The binder covered a surface of a DUF3764 domain-containing protein from Rhodobacterales where helices lie beside strands, presenting nonpolar side chains among polar and acidic ones. It was a nanobody (VHH), numbered here sequentially along the chain rather than by an antibody scheme. All structures and binding effects were computed, not measured, and may be mistaken.

Target sequence: MKTQVMTFNISNTFEEWVESFDSHRELQAAAGMMPLFRGPHEDDPQKVCVVIQVEDDAKLAAFMAENEASILESGHLLHTTESNTYL

Starting nanobody: QVQLQESGGGLVQPGGSLRLSCAASGRIDGFYQMSWFRQAPGKEREFVAVATRGGSATFYADSVQGRFTVSRDDAKNTVYLQMNSLKPEDTAVYYCAIIYFSASRGVQHYWGQGTQVTVSA

A model of the two together, with the target as the first chain:
């Protein structure tokens, strides 16, 4: 079990992005992923932080591959993603 | 591990067109997404366009929307940028970029060496 602290930019409003993010809760759980936090940066609502527990990197990569189009449509700009992993 | 090679840059007149390509090679054991960036002299590198695998979804910077088209050939691990109606402000080094979700090493970013696009009368 790893904890990832991810930051990224979004192309939608935070309200639109969070609705989409929360709608993936069951898919995330099935992939061994558990969100602990999601919120906007205090000075820039187009910057988002997600803290998420993942069972392993392979499951995260598979989730991203299976959901790439819906993730882009939610506004998550993957190319802006930075991640730091904690154990 | 992953190598990126851009091509297709050059000198064109305003209103002209160019097509850039970027081939990814090397060992890939996870998921990756390919995108285009550009950097004009004295400016920060900026996002241009991204396409998902299979080309089912795309996203563009406002400054290029309607003029540029991004596409992919998944069999060749290659992304393309068709640039139409080029303007002098499109002059920049264009970079291919990958965000890579490795099955063993987490999230990583790779950049190509860039290809020069110059739009001048």
């Amino acid at each position: 079990m790893k904890t990832q602290v991810m930051t990224f930019n979004i192309s939608n409003t935070f309200e639109e992005w969070v609705e989409s993010f929360d709608s993936h809760r069951e898919l995330q759980a099935a992939a061994g992923m558990m969100p602990l936090f999601r919120g906007p940066h205090e000075d820039d609502p187009q910057k988002v932080c997600v803290v998420i527990q993942v069972e392993d990197d392979a499951k995260l990569a598979a989730f991203m591959a299976e959901n790439e189009a819906s993730i882009l449509e939610s506004g998550h700009l993957l190319h802006t993603t930075e991640s730091n992993t904690y154990l | 591990q992953v190598q990126l090679q851009e091509s297709g840059g050059g000198l064109v007149q305003p209103g002209g067109s160019l097509r850039l390509s970027c081939a990814a090679s090397g060992r890939i054991d996870g998921f990756y997404q390919m995108s285009w960036f550009r950097q004009a002299p004295g400016k920060e590198r900026e996002f241009v366009a991204v396409a998902t695998r299979g080309g089912s979804a795309t996203f563009y910077a406002d400054s290029v929307q309607g003029r540029f088209t991004v596409s992919r050939d998944d069999a060749k691990n290659t992304v393309y940028l068709q640039m139409n109606s080029l303007k002098p402000e499109d002059t920049a080094v264009y970079y291919c970029a990958i965000i890579y979700f490795s099955a063993s090493r987490g999230v990583q970013h790779y950049w190509g060496q860039g290809t020069q696009v110059t739009v001048s009368a």

At the start, binder F31 in CDR1 and F101 in CDR3 lay against target A61, M64 and L78. Binder Q33 and the backbone of R53 hydrogen-bonded to target E68, while the nanobody's F37, F47 and I99 gathered around target H79. Each trial edited the best nanobody so far, called the reference, and was compared with it.

## Trial 1: Two loops

R53->G + A57->H + F101->G was predicted to impair binding severely. Binder R53 had bonded through its backbone to target E68, A57 had touched target A69, and F101 had covered target L60, A61, M64 and L78. The variant could not be placed reliably. Glycines remove packing surface and loosen loops, but no single edit could be blamed.

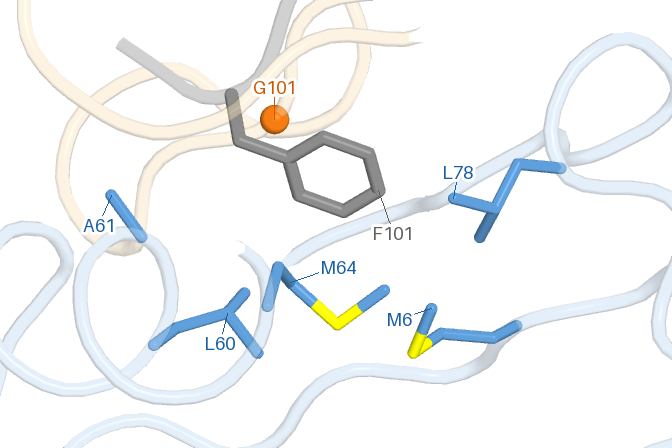
F101->G overlaid on the earlier pose, with the old side chain gray, the new residue orange and target M6, L60, A61, M64 and L78 blue. Only one of the repeated predictions is pictured each time, with dashes for its possible hydrogen bonds; the description keeps to bonds found in a majority of the models.

## Trial 2: Threonine at 31

F31->T was predicted to destabilize the complex greatly. The CDR1 ring had spanned target A61, M64, A65, E68 and L78, and no trustworthy pose emerged without it. A small, polar threonine probably could not cover that stretch of helical surface.

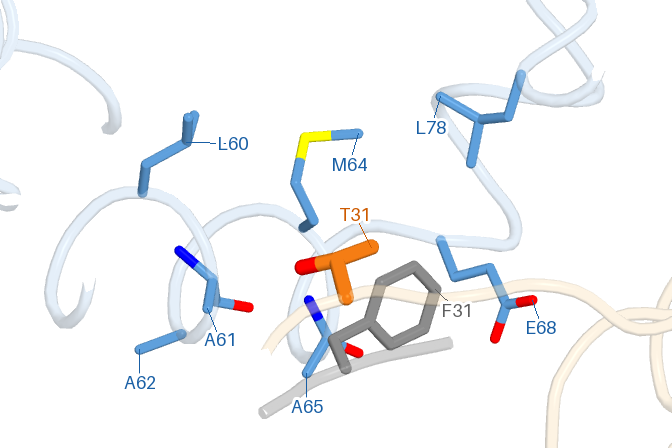
F31->T overlaid on the earlier pose, near target A61, M64, A65, E68 and L78.

## Trial 3: Along CDR3

S104->T + V107->P + H109->F was inferior by the score. Binder position 104 stayed peripheral, and packing at 107 shifted from target S83 to T81. Binder F109 leaned on target H79, but its ring could not replace histidine's hydrogen bond to the target T81 backbone. The bond between binder Q33 and target E68 also disappeared, so lost polar contacts may have outweighed the new packing.

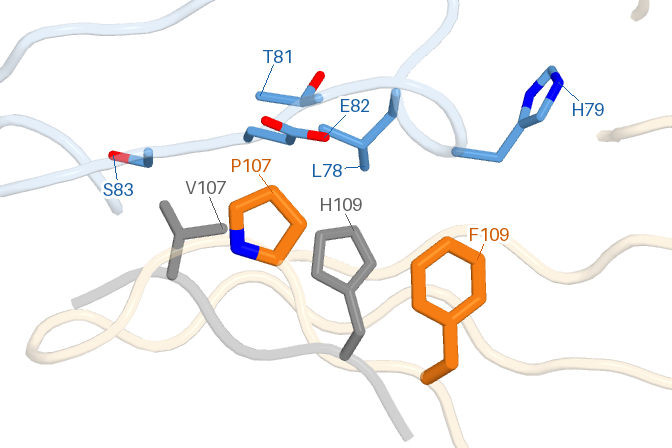
V107->P + H109->F beside target L78, H79, T81, E82 and S83.

## Trial 4: Methionine at 99

The predicted effect of I99->M was strongly negative. This CDR3 isoleucine had nestled against target L78, H79 and T81, whereas the variant had no dependable placement. Both side chains are nonpolar, which suggested that isoleucine's compact, branched shape mattered.

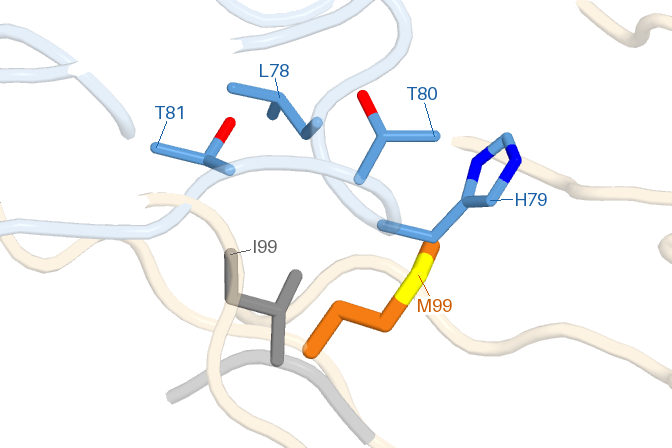
I99->M overlaid on the earlier pose, with target L78, H79, T80 and T81.

## Trial 5: Leucine at 107

V107->L was predicted to diminish binding sharply. Valine in CDR3 had rested on S83 in a target strand, and with leucine the pose became uncertain. Valine favors an extended backbone and takes less room, either of which might have suited this site.

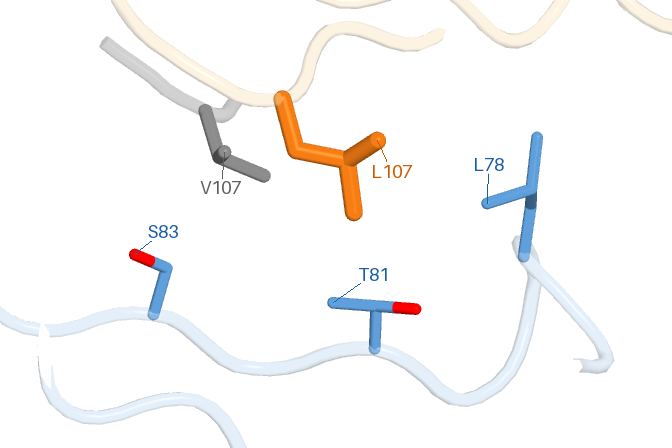
V107->L with target L78, T81 and S83.

## Trial 6: Glutamate at 33

Q33->E was far inferior by the score. The CDR1 glutamine had hydrogen-bonded to target E68 and touched L78. No reliable pose remained, plausibly because glutamate replaced a hydrogen-bond donor with a negative charge facing another acid.

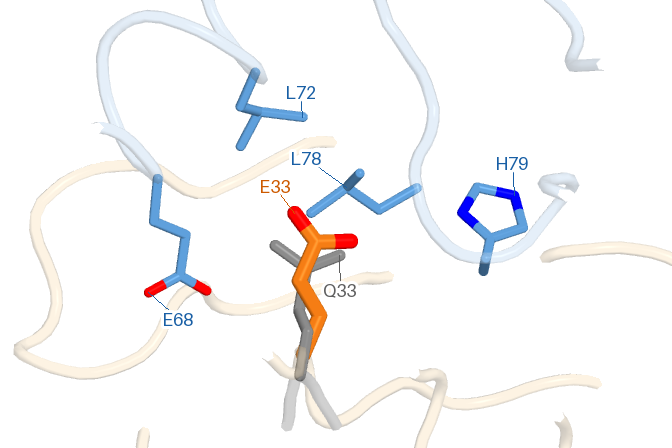
Q33->E overlaid on the earlier pose, among target E68, L72, L78 and H79.

## Trial 7: Arginine at 106

G106->R was predicted to impair binding greatly. The glycine had only grazed target D57, so its contacts did not explain why the variant lacked a convincing pose. CDR3 may have needed glycine's small size or backbone freedom, even with an acidic partner nearby for arginine.

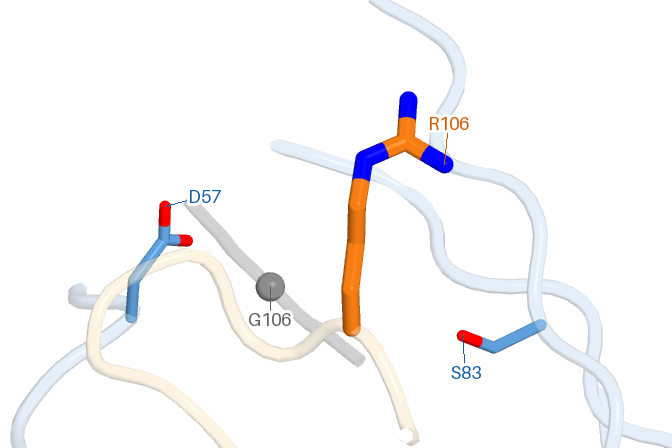
G106->R near target D57 and S83.

## Trial 8: Leucine at 50

For V50->L, the predicted effect was strongly negative. The CDR2 valine had brushed target L72. Leucine made no lasting contact, and binder F59 lost its packing against target L77, suggesting that the longer side chain disturbed its own neighbors.

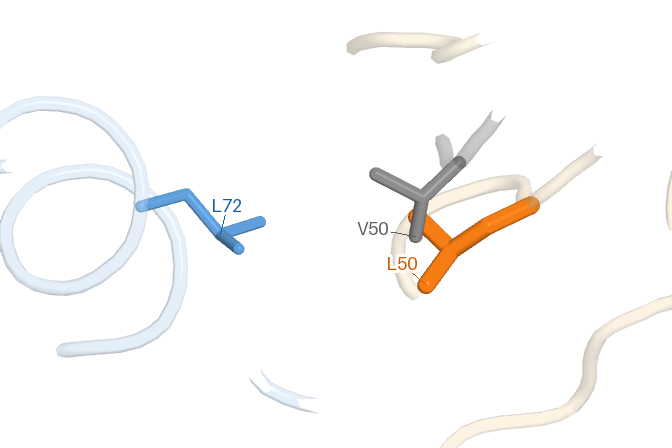
V50->L next to target L72.

## Trial 9: Valine at 101

F101->V was predicted to improve binding, and the variant became the reference. Valine kept the contact with target L78 but gave up L60, A61 and M64, while binder A57 gained target E73. These contacts did not readily explain the gain, a reminder that touching more residues need not mean fitting better.

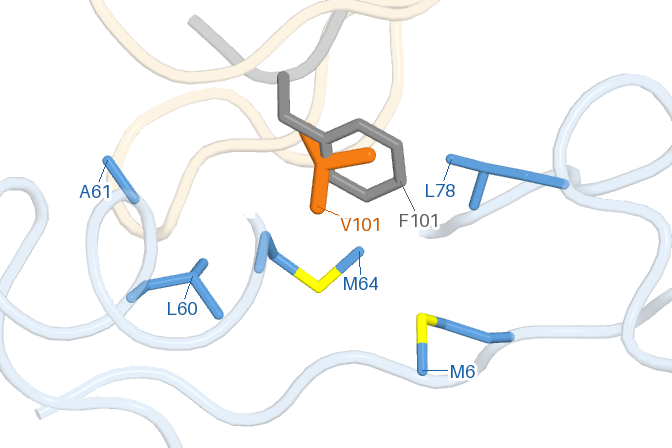
F101->V with target M6, L60, A61, M64 and L78.

## Trial 10: Isoleucine at 33

Q33->I was predicted to destabilize the complex severely. Glutamine had both touched target L78 and bonded to E68, and isoleucine has no side-chain donor for that bond. Leaving the acid short of a partner may explain why the pose became unreliable.

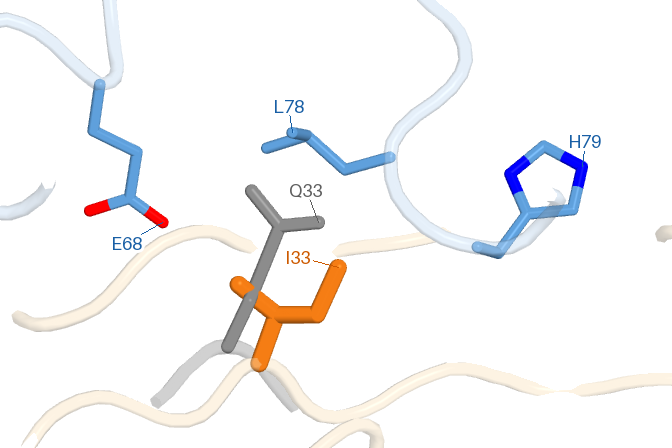
Q33->I beside target E68, L78 and H79.

## Trial 11: Phenylalanine at 50

By the score, V50->F was far inferior. In this reference the valine sat against target L72, and the variant could not be positioned with confidence. Together with the leucine result, this suggested little spare room at binder position 50.

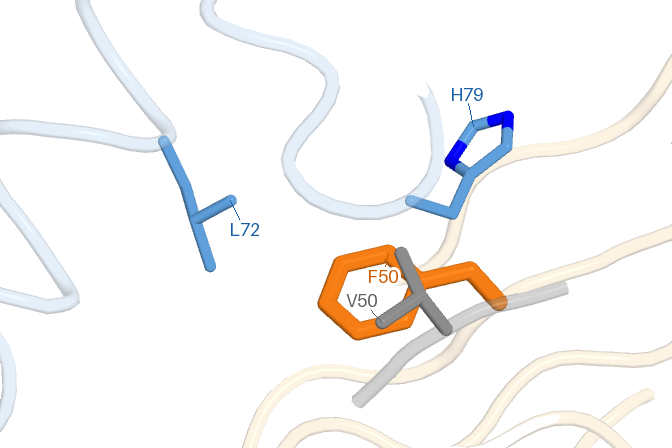
V50->F near target L72 and H79.

## Trial 12: All three loops

Q33->I + G54->S + V101->W was predicted to boost binding, and all three edits were carried forward. Binder I33 surrendered the bond to target E68 and lay against L78 and H79. Binder S54 now bonded to target E68, where glycine had made no stable contact, and so did binder T52. The tryptophan reached beyond target L78 to M64 and T81, while binder V50 moved from target L72 to H79 and binder F37 lost that histidine.

Q33->I alone had been strongly unfavorable, so its context mattered. CDR2 plausibly took over the task of satisfying target E68, freeing binder position 33 for nonpolar packing, although the edits' contributions were not separated here.

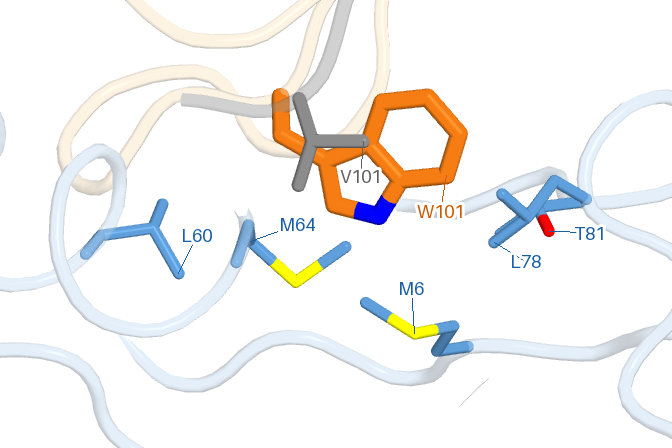
V101->W among target M6, L60, M64, L78 and T81.

## Trial 13: CDR1 and CDR2

G30->S + F31->I + A57->G was predicted to diminish binding. Binder positions 30 and 57 had been marginal contacts, but F31 had covered target A61, M64 and A65, and isoleucine held none of them. Binder W101 also left target L78 and T81 for Q4 and M6. Removing the neighboring ring may have let the tryptophan shift, though the other edits could have contributed.

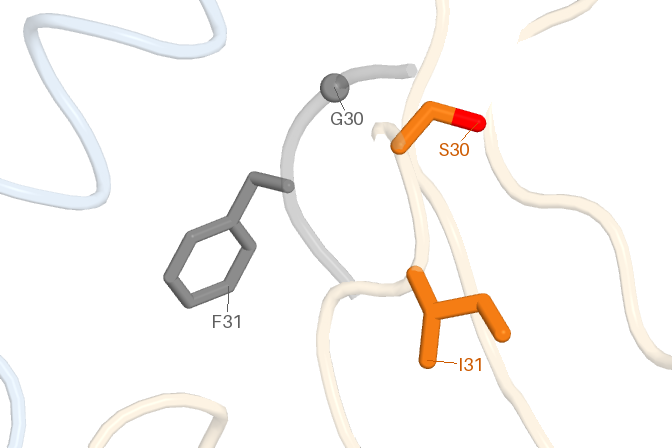
G30->S + F31->I with the old binder overlaid on the new pose and no target residue near enough to draw.

## Trial 14: Tyrosine at 59

F59->Y was predicted to stabilize the complex, giving a new reference. The CDR2 ring retained target L77 and H79, added L72, and formed hydrogen bonds to the backbone of L78 and H79 and to the H79 side chain. Binder F37 also regained target H79. The added hydroxyl apparently satisfied polar groups beside a site that already suited an aromatic ring.

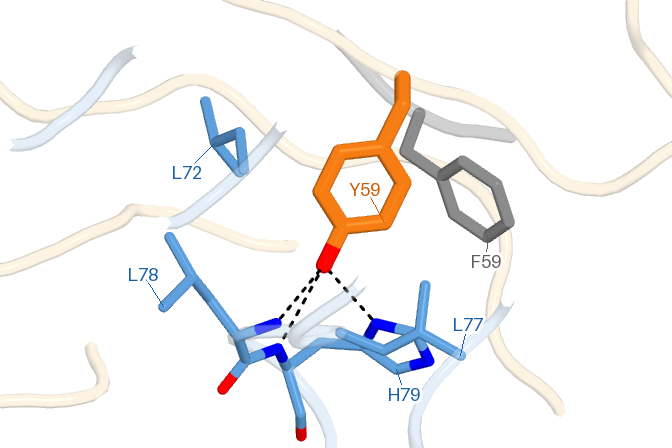
F59->Y with target L72, L77, L78 and H79.

## Trial 15: Tyrosine at 103

The predicted effect of A103->Y was strongly negative. Alanine in CDR3 had touched target V54, D56 and D57, with its backbone bonded to Q4 and D57. Tyrosine kept all of this and added target M1, K2 and E55. The contacts left the result unexplained, although confining a chain end or burying charged groups can carry a cost.

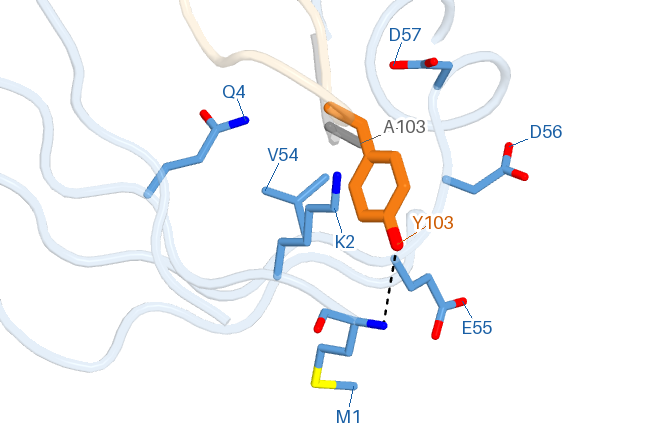
A103->Y beside target M1, K2, Q4, V54, E55, D56 and D57.

## Trial 16: Histidine at 106

G106->H was predicted to impair binding severely. Histidine settled against target T85, which glycine had only skimmed, but binder S102 and A103 lost their backbone bonds to target Q4. As with arginine, adding a side chain here probably changed the shape of CDR3.

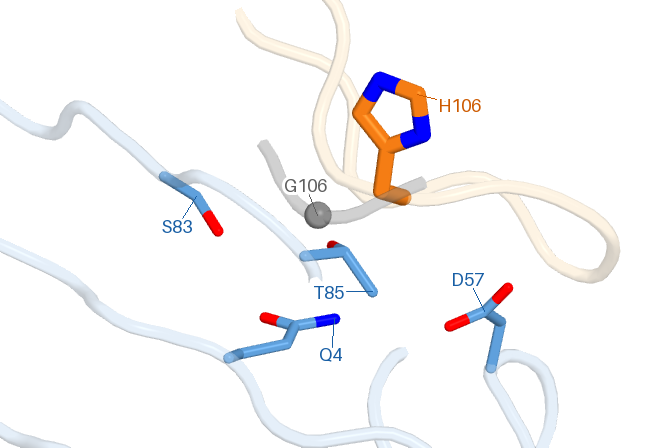
G106->H near target Q4, D57, S83 and T85.

## Trial 17: Phenylalanine at 101

W101->F was inferior by the score. Both rings met target M64, L78 and T81, and binder S102 and S104 even gained bonds to target D57. The contacts therefore offered no clear cause, though tryptophan may have matched the surface more closely. Size alone was an unlikely explanation, since valine had earlier outperformed phenylalanine.

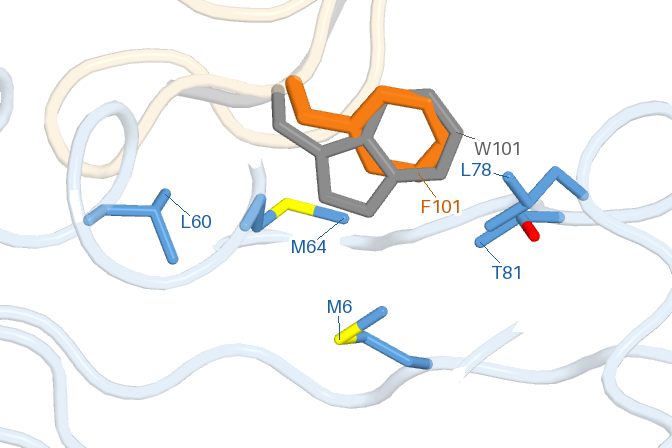
W101->F with target M6, L60, M64, L78 and T81.

## Trial 18: Positions 29, 33 and 59

D29->P + I33->Q + Y59->F was predicted to destabilize the complex greatly. Binder position 29 made no persistent contact either way, though proline could have constrained CDR1. Binder Q33 recovered its bond to target E68 as binder T52 lost its own, and binder F59 lacked tyrosine's bonds to target L78 and H79. Binder positions 33, 50 and 59 all let go of target H79, a plausible source of the combined penalty.

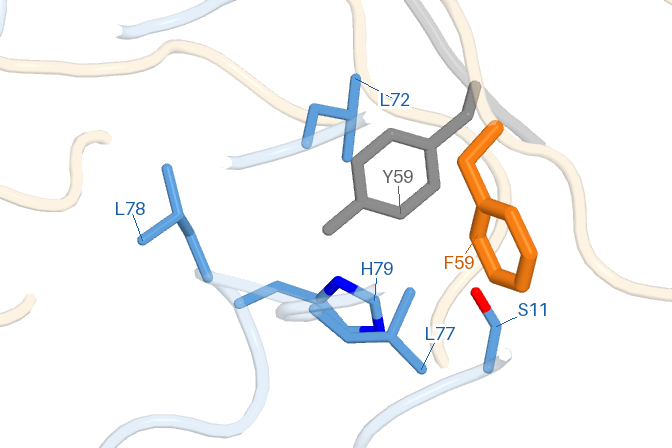
Y59->F beside target S11, L72, L77, L78 and H79.

## The resulting design

The best design came from trial 14 and was far superior to the start by the score. It carried Q33->I + G54->S + F59->Y + F101->W, and its interface was predicted with confidence.

Final nanobody: QVQLQESGGGLVQPGGSLRLSCAASGRIDGFYIMSWFRQAPGKEREFVAVATRSGSATYYADSVQGRFTVSRDDAKNTVYLQMNSLKPEDTAVYYCAIIYWSASRGVQHYWGQGTQVTVSA

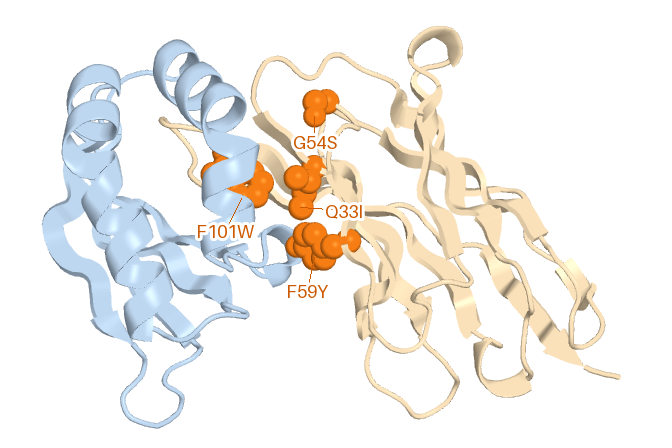
The whole final complex, with the target pale blue, the binder pale orange and the side chains that differ from the start as orange spheres.

The predictions favored a binder that surrounded target L78 and H79 with closely fitted, largely nonpolar side chains. Binder I33, F37, F47, V50 and I99 all met the histidine, and Y59 supplied both a ring and a hydrogen-bonding hydroxyl. Around target M64, the preferred binder residues were phenylalanine at 31 and tryptophan at 101.

Target E68 was best served by neutral hydrogen-bond donors, finally binder T52, S54 and S56, and isoleucine at binder position 33 was favored only alongside S54 and W101. Toward the target strands, the predictions favored small A103, G106 and V107 in CDR3. That loop bonded through its backbone to target K2, Q4, D57 and S83, and through its H109 side chain to the target T81 backbone.

The changes to avoid, by these predictions, were an acid facing target E68, loss of that residue's donors without replacement, removal of the binder's ring at 31, methionine at 99, and extra bulk at binder positions 50, 103, 106 or 107.